A binder at this site had to reconcile two kinds of chemistry, because exposed leucines lay close to a group of glutamates on a largely helical surface. Leucines are readily covered by other hydrocarbon, whereas carboxylates are costly to shield from water without a polar partner. The target was a TfoX/Sxy family DNA transformation protein from Bacteroidota, possibly a single domain of it, and the binder was a nanobody. All structures and binding effects described here were computed by a prediction model, not measured in a laboratory.

The target sequence was: MNTLSNIKNIGPKTVQMLHDIGISSLEDLLQADYREIKKRLIARGIRPHLNMFYAIEMGLQNRTWHSITEQEKREIQHILGMAE

The starting nanobody was: QVQLQESGGGLVAAGGSLRLSCAASGNTDNIAVMGWYRQAPGKERELVASISVFGLTNYADSVKGRFTISRDNAKNTVYLAMASLKPEDTAVYYCAALDAGRPTGPLGGSEGDGYWGQGTQVTVSS

Co-folded model of the target and the binder:
């Protein structure tokens, strides 16, 4: 029913990238954790960027990507083991 | 459709603890955020805590340090551990969920049809 392209902040390039790592539906995305997404991107030679995860998180919460707080950014950074 | 069932409310003395649970059932595949609101008599419903499917948490300032939200994604269940309870925490506590495929309702910031439980009463006596 719902496709990845209907999620706020998630454009066609991000949809294709998620498809390439085996995430083709909203259910697939919600069942994957961010560490697994990072791992799959690296395995395909794609450098993971924090802004993509911020956009995905805000989109899943139905928020524009600019609404992310510094606290939320730090939580995502901690989950991923990444720094800006 | 998603159904939310709260449990764990009750009467507790000030300084005490309670743990609320909320289980989601039905078509839960797209739930992206779960959380708790509360409503005291004569007041508007207010966000207490929320947790995303990926573990990001938000708390009302009035409960920070005393309440902890957690989530079991495999069971689509959210928990609210409430400690150091105060009489002003007395309210009906409502579980809420955001379906990312139909992102309406208060957890998603939109007016409307978000999923709500029937509520569980928490009463903190002085």
């Amino acid at each position: 029913m719902n496709t990845l392209s209907n999620i706020k902040n998630i454009g066609p390039k991000t949809v294709q990238m998620l498809h390439d790592i085996g995430i083709s539906s909203l259910e697939d995305l919600l069942q994957a954790d961010y560490r697994e997404i990072k791992k799959r991107l690296i395995a395909r030679g794609i450098r993971p960027h924090l802004n993509m995860f911020y956009a995905i998180e805000m989109g899943l919460q139905n928020r524009t990507w600019h609404s992310i707080t510094e606290q939320e950014k730090r939580e995502i950074q901690h989950i991923l083991g990444m720094a800006e | 459709q998603v159904q939310l069932q709260e449990s764990g409310g009750g009467l507790v003395a000030a300084g005490g603890s309670l743990r609320l649970s909320c289980a989601a059932s039905g078509n839960t595949d797209n739930i992206a955020v779960m959380g708790w609101y509360r409503q005291a008599p004569g007041k508007e419903r207010e966000l207490v805590a929320s947790i995303s499917v990926f573990g990001l948490t938000n708390y009302a300032d009035s409960v920070k340090g005393r309440f902890t939200i957690s989530r079991d994604n495999a069971k689509n269940t959210v928990y609210l551990a409430m400690a150091s309870l105060k009489p002003e925490d007395t309210a009906v506590y409502y579980c809420a969920a955001l379906d990312a495929g139909r992102p309406t309702g208060p957890l998603g910031g939109s007016e409307g049809d978000g999923y709500w439980g029937q509520g569980t009463q928490v009463t903190v006596s002085s």

Numbering runs sequentially along each chain and follows no antibody scheme. Initially, the binder's CDR1 loop lay against target Leu26, Glu27, Leu30, Leu60 and Gln61. CDR2 met target Tyr34, Leu60 and the acidic group of Glu57, Glu72 and Glu75, while CDR3 reached Leu26, Gln61 and Asn62. Each mutant was compared with the parent sequence, meaning the best design up to that point.

The G101L swap in CDR3 ranked worse than the parent sequence. Binder Gly101 had only grazed target Asn2 and Leu26, whereas the leucine rested against Leu26, and binder Val53 picked up target Leu30. These added hydrophobic contacts did not explain the result, and the glycine stayed.

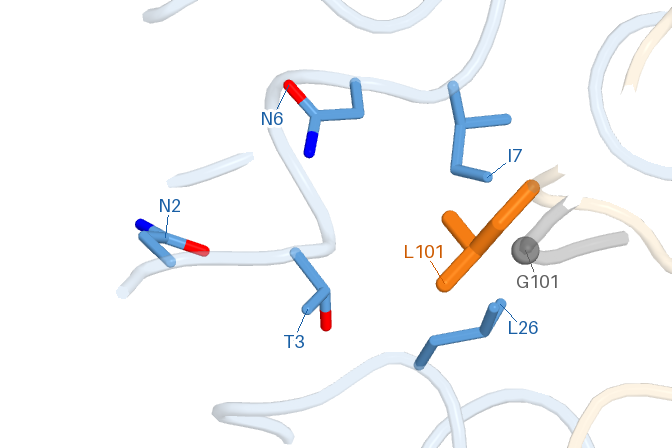
G101L is shown near target Asn2, Asn6 and Leu26, with the old side chain in gray, the new one in orange and target residues in blue. Dashes in these pictures mark polar contacts in a single prediction; the text goes by what most predictions agree on, which may be fewer bonds.

Combining D29N, A32Y, L98I and G101D produced a large predicted loss. In the parent sequence, binder Asp29 sat beside the like-charged target Glu27, Ala32 touched target Leu60, and Leu98 touched target Gln61. The mutant could not be placed reliably. A tyrosine may have been too bulky for the alanine's space, but no swap could be blamed individually.

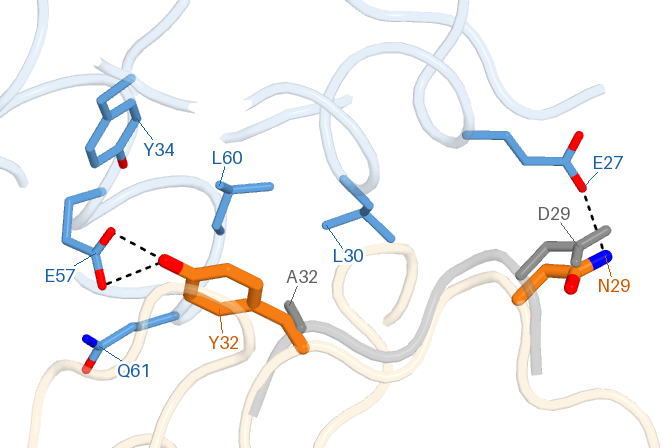
A32Y and D29N are shown with target Glu27, Leu30, Leu60 and Gln61.

A mutant carrying I31L, F54Y, L56V and G108A ranked far worse. Binder Ile31 and Gly108 had made little or no contact, but in CDR2, Phe54 had covered target Tyr34 and Leu60, and Leu56 had nestled among target Glu57, Glu72, Glu75 and Ile76. With no dependable pose for the mutant, the effect of the added hydroxyl or the shorter valine remained unknown.

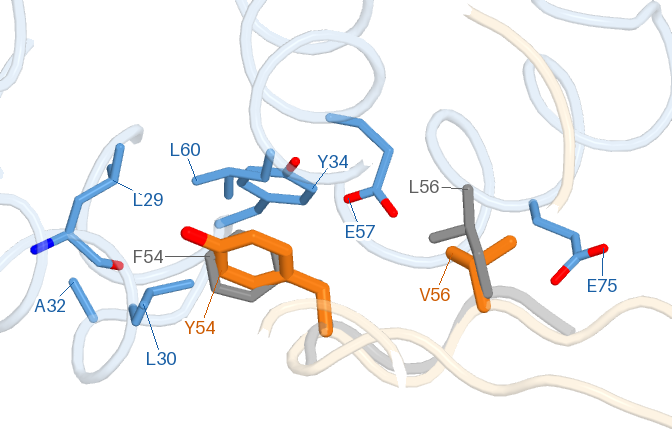
F54Y and L56V are overlaid on the parent's pose, beside target Tyr34, Glu57, Leu60 and Glu75.

Together, S52N, L56I, T57P and L98F were predicted to diminish binding greatly. Binder Ser52 had hydrogen-bonded to target Glu57, and the backbone of Thr57 to target Gln71 and Glu75. Proline has no amide hydrogen to donate, making it a plausible culprit, although the model found no convincing arrangement in which to check that idea.

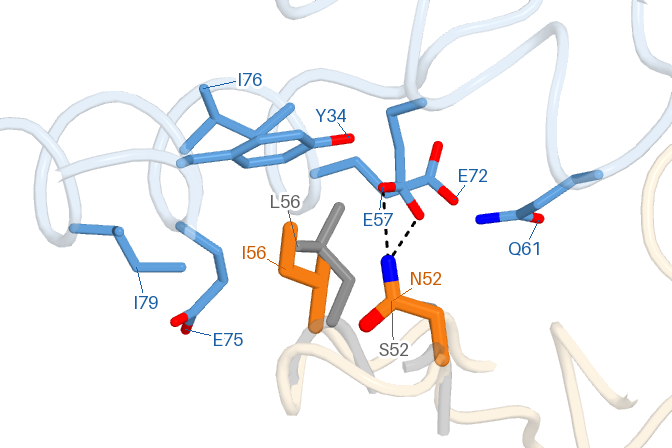
L56I and S52N appear with target Glu57, Glu72, Glu75 and Ile76.

P103L, in CDR3, gave a predicted loss. Binder Pro103 had leaned on Asn62, in a loop of the target, while the leucine touched target Asn6 instead. The longer side chain seemed to have traded a useful contact for a poorer one, and the proline was retained.

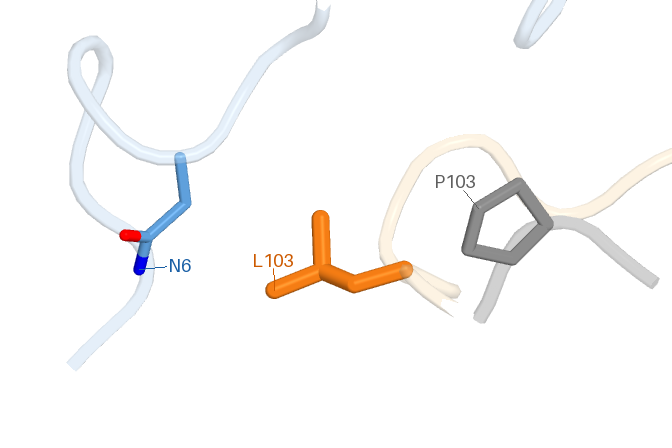
P103L is shown near target Asn6, with the old binder overlaid on the new pose.

The CDR2 swaps F54Y, L56A, T57I and N58E ranked far worse as a set. Binder Asn58 had hydrogen-bonded to target Glu72, so a glutamate there risked repulsion, while alanine removed most of the hydrocarbon that Leu56 had supplied. Both explanations remained conjecture, since the mutant's position on the target was uncertain.

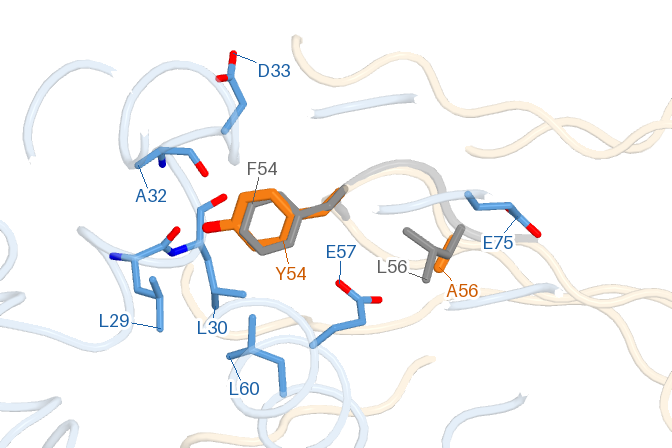
F54Y and L56A are superimposed on the parent's pose, with target Glu57, Leu60 and Glu75.

N30H, in CDR1, left predicted binding essentially unchanged. Binder Asn30 had lain against target Leu26 and Leu30. The histidine kept Leu26, gave up Leu30, and both touched and hydrogen-bonded to target Glu27. The exchange apparently balanced out, so the starting design remained the parent sequence.

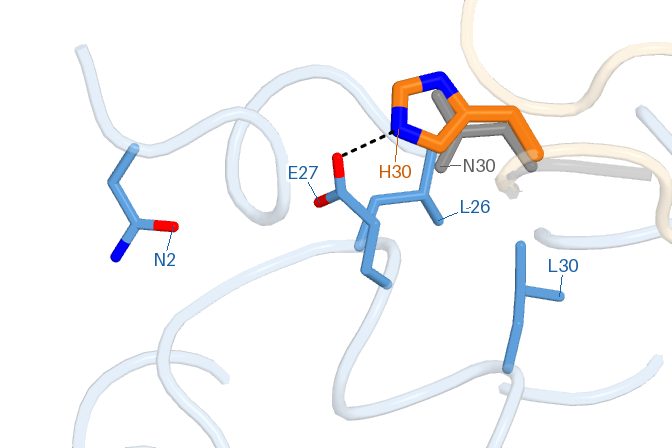
N30H is shown among target Leu26, Glu27 and Leu30.

P103A was predicted to boost binding. Like the proline, the binder's alanine stayed against target Asn62, and the backbone of neighboring Thr104 gained a hydrogen bond to that residue. Removing the ring may have let CDR3 settle closer, with a methyl group small enough to fit where leucine had not stayed. This mutant became the parent sequence.

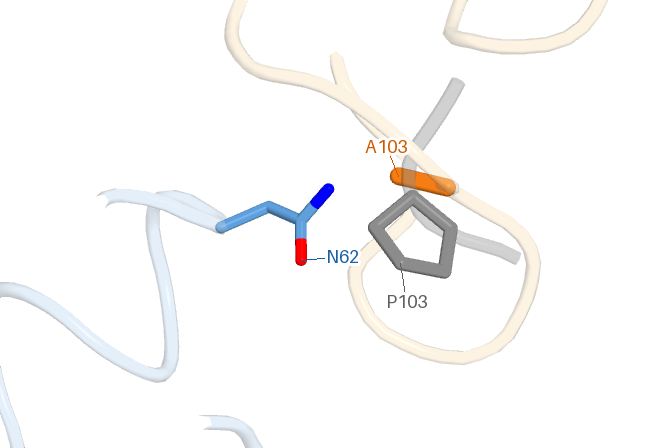
P103A is shown beside target Asn62.

The single swap N30L brought a large predicted loss. The binder's new leucine kept target Leu26 and Leu30 and added Asn2 and Glu27, which looked attractive locally. However, binder Ala100 lost a contact with target Leu60, and Ala103 left target Asn62. In this background, the extra CDR1 contacts seemed to come at the expense of CDR3.

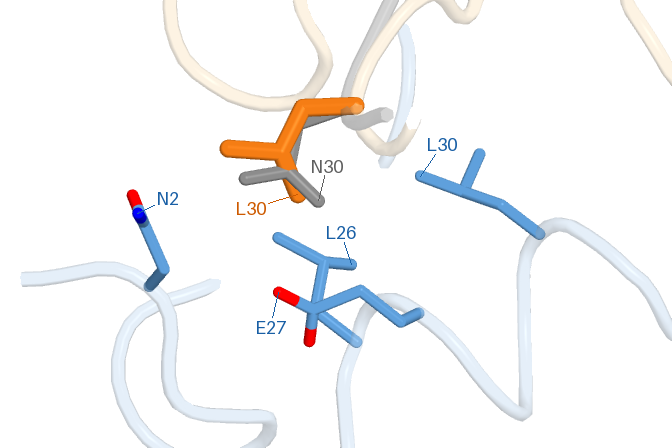
N30L appears with target Asn2, Leu26, Glu27 and Leu30.

N30V, V33I, L98W and P106L, made together, ranked far worse. Binder Val30 and Ile33 preserved their predecessors' contacts, and Leu106 pressed on target Gln61 and Arg63, which the proline had only brushed. Yet Trp98 no longer held target Gln61, binder Ala32 and Ala100 both left target Leu60, and Thr57 lost its bond to target Gln71. The added bulk may collectively have unseated the binder.

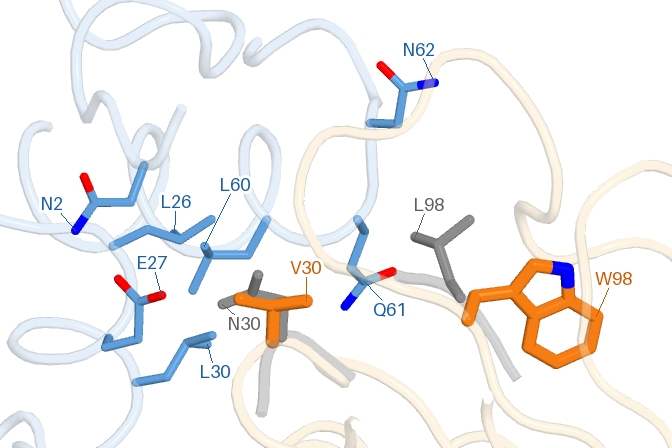
N30V and L98W are shown with target Leu26, Leu30, Leu60 and Gln61.

P106N was predicted to diminish binding sharply. Binder Pro106 had only skimmed target Gln61, Asn62 and Arg63, and the asparagine likewise made little contact. The damage appeared elsewhere: binder Asn30 left target Leu30, Ala100 left target Leu60, and the Thr104 backbone lost target Asn62. The proline's ring had probably helped to shape CDR3.

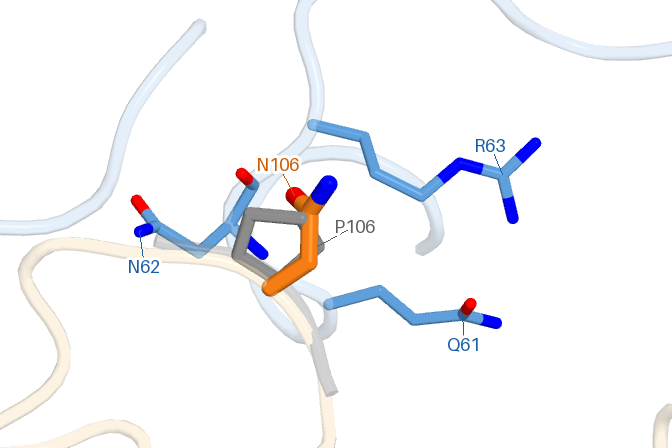
P106N is shown near target Gln61, Asn62 and Arg63.

F54N, in CDR2, yielded a predicted gain. Binder Phe54 had offered only nonpolar contact to target Tyr34 and Leu60. The asparagine relinquished Leu60 but stayed against Tyr34 and formed hydrogen bonds with both Tyr34 and target Glu57. A compact amide apparently suited this spot because it could satisfy a hydroxyl and a carboxylate together. The swap joined P103A in the parent sequence.

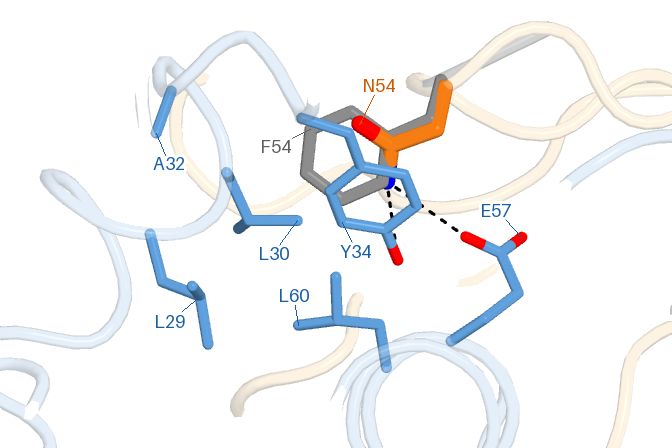
F54N is shown with target Tyr34, Glu57 and Leu60.

Repeated on this updated parent sequence, G101L ranked about level. As before, the binder's leucine lay against target Leu26, which the glycine had scarcely reached. The contacts did not reveal why the earlier penalty had disappeared, and the swap was not adopted.

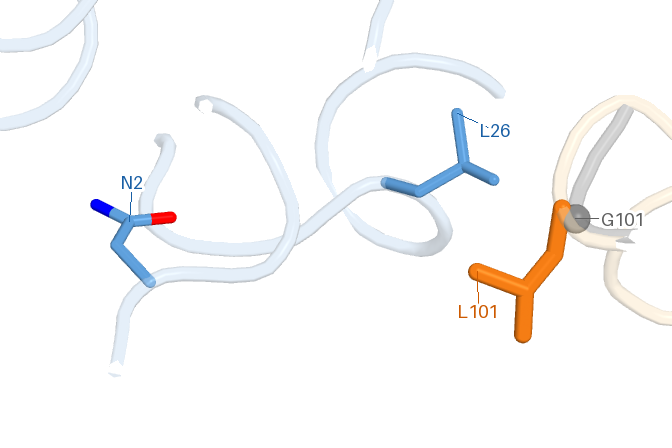
G101L appears beside target Asn2 and Leu26.

With T57R in CDR2 came a large predicted loss. Binder Thr57 had by now engaged target Glu75 through both backbone and side chain. The arginine kept only the backbone bond to target Gln71 and made no salt bridge, while binder Thr104 and Gly105 lost their backbone bonds to target Asn62. A short hydroxyl that reached the carboxylate seemed more valuable than a complementary charge that did not.

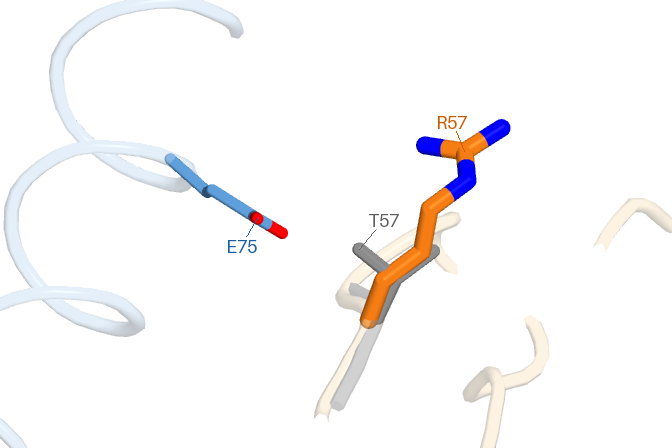
T57R is shown next to target Glu75.

R102S, in CDR3, ranked far worse. Binder Arg102 had made no consistent contact with the target, and the serine merely grazed target Asn62. Nevertheless, binder Ala103 and Gly105 both lost their hold on Asn62. The arginine may have supported the loop's conformation or offset nearby negative charge, although its own contacts offered no explanation.

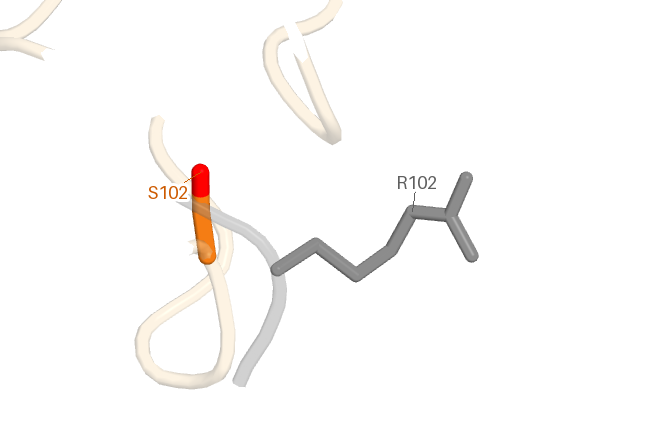
R102S is shown with no target residue near enough to be drawn.

A mutant combining N30L, L56I, A100P and G101L ranked better. The binder's Leu30 touched target Leu26 and Glu27, and Ile56 kept the same neighbors as the leucine it replaced. Pro100 bridged target Leu26 and Leu60, where the alanine now reached only Leu26, and Leu101 lay against target Asn6 and Leu26. The backbone bond to target Asn62 shifted from binder Thr104 to Ala103, and Thr57 released target Gln71.

Neither N30L nor G101L had helped alone, so their effects seemed to depend on context, perhaps on a CDR3 stiffened by proline. The comparison could not apportion credit, and all four swaps entered the parent sequence.

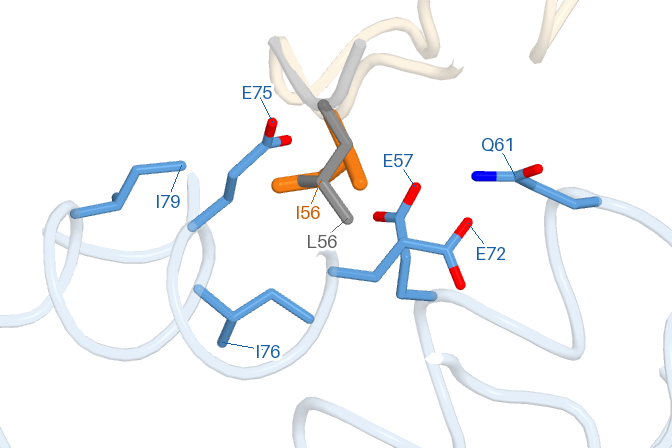
L56I is shown among target Glu57, Glu72, Glu75 and Ile76.

The reversal P100A was predicted to diminish binding severely. Binder Pro100 had spanned target Leu26 and Leu60, whereas the alanine touched target Leu30 instead. The binder's own Leu30 also picked up target Leu30, but Gly105 lost its backbone bond to target Asn62. This isolated the proline as important in this background, probably both for covering the leucines and for positioning CDR3, and it was kept.

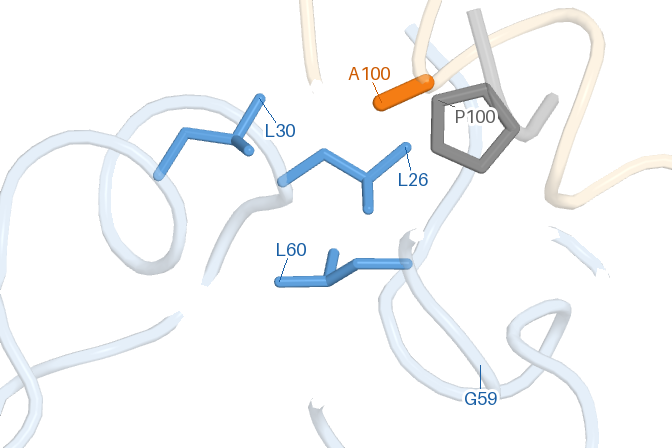
P100A is shown with target Leu26, Leu30 and Leu60.

The best design overall carried N30L, F54N, L56I, A100P, G101L and P103A. It ranked far better than the starting nanobody, and its interface was predicted with confidence.

Its sequence was: QVQLQESGGGLVAAGGSLRLSCAASGNTDLIAVMGWYRQAPGKERELVASISVNGITNYADSVKGRFTISRDNAKNTVYLAMASLKPEDTAVYYCAALDPLRATGPLGGSEGDGYWGQGTQVTVSS

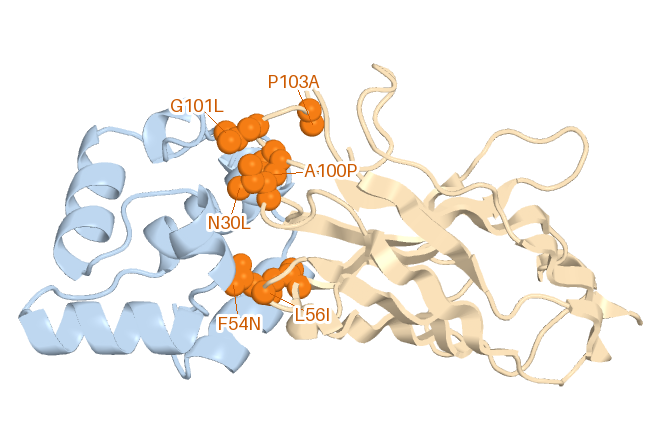
The final complex is shown with the target in pale blue, the binder in pale orange and the side chains that differ from the start as orange spheres.

At the target's hydrophobic patch of Leu26, Leu30 and Leu60, the predictions favored closely fitted nonpolar side chains. Binder Pro100 had the clearest support, accompanied by Leu30, Ala32, Val53 and Leu101, while Val33 and Leu98 lay against target Gln61. Toward the acidic group, they favored short polar side chains: binder Asn54 for target Tyr34 and Glu57, alongside the retained Ser52 for Glu57, Thr57 for Glu75 and Asn58 for Glu72, with aliphatic Ile56 among them. At target Asn62, they favored a small residue at binder position 103 and a CDR3 backbone able to hydrogen-bond, with Arg102 and Pro106 preserved despite their limited direct contact.

The predictions disfavored arginine at binder position 57, leucine at 103, and leucine introduced alone at 30 or 101 as a route to improvement. Above all, they argued against swaps that added local contact while pulling CDR3 away from target Leu60 and Asn62.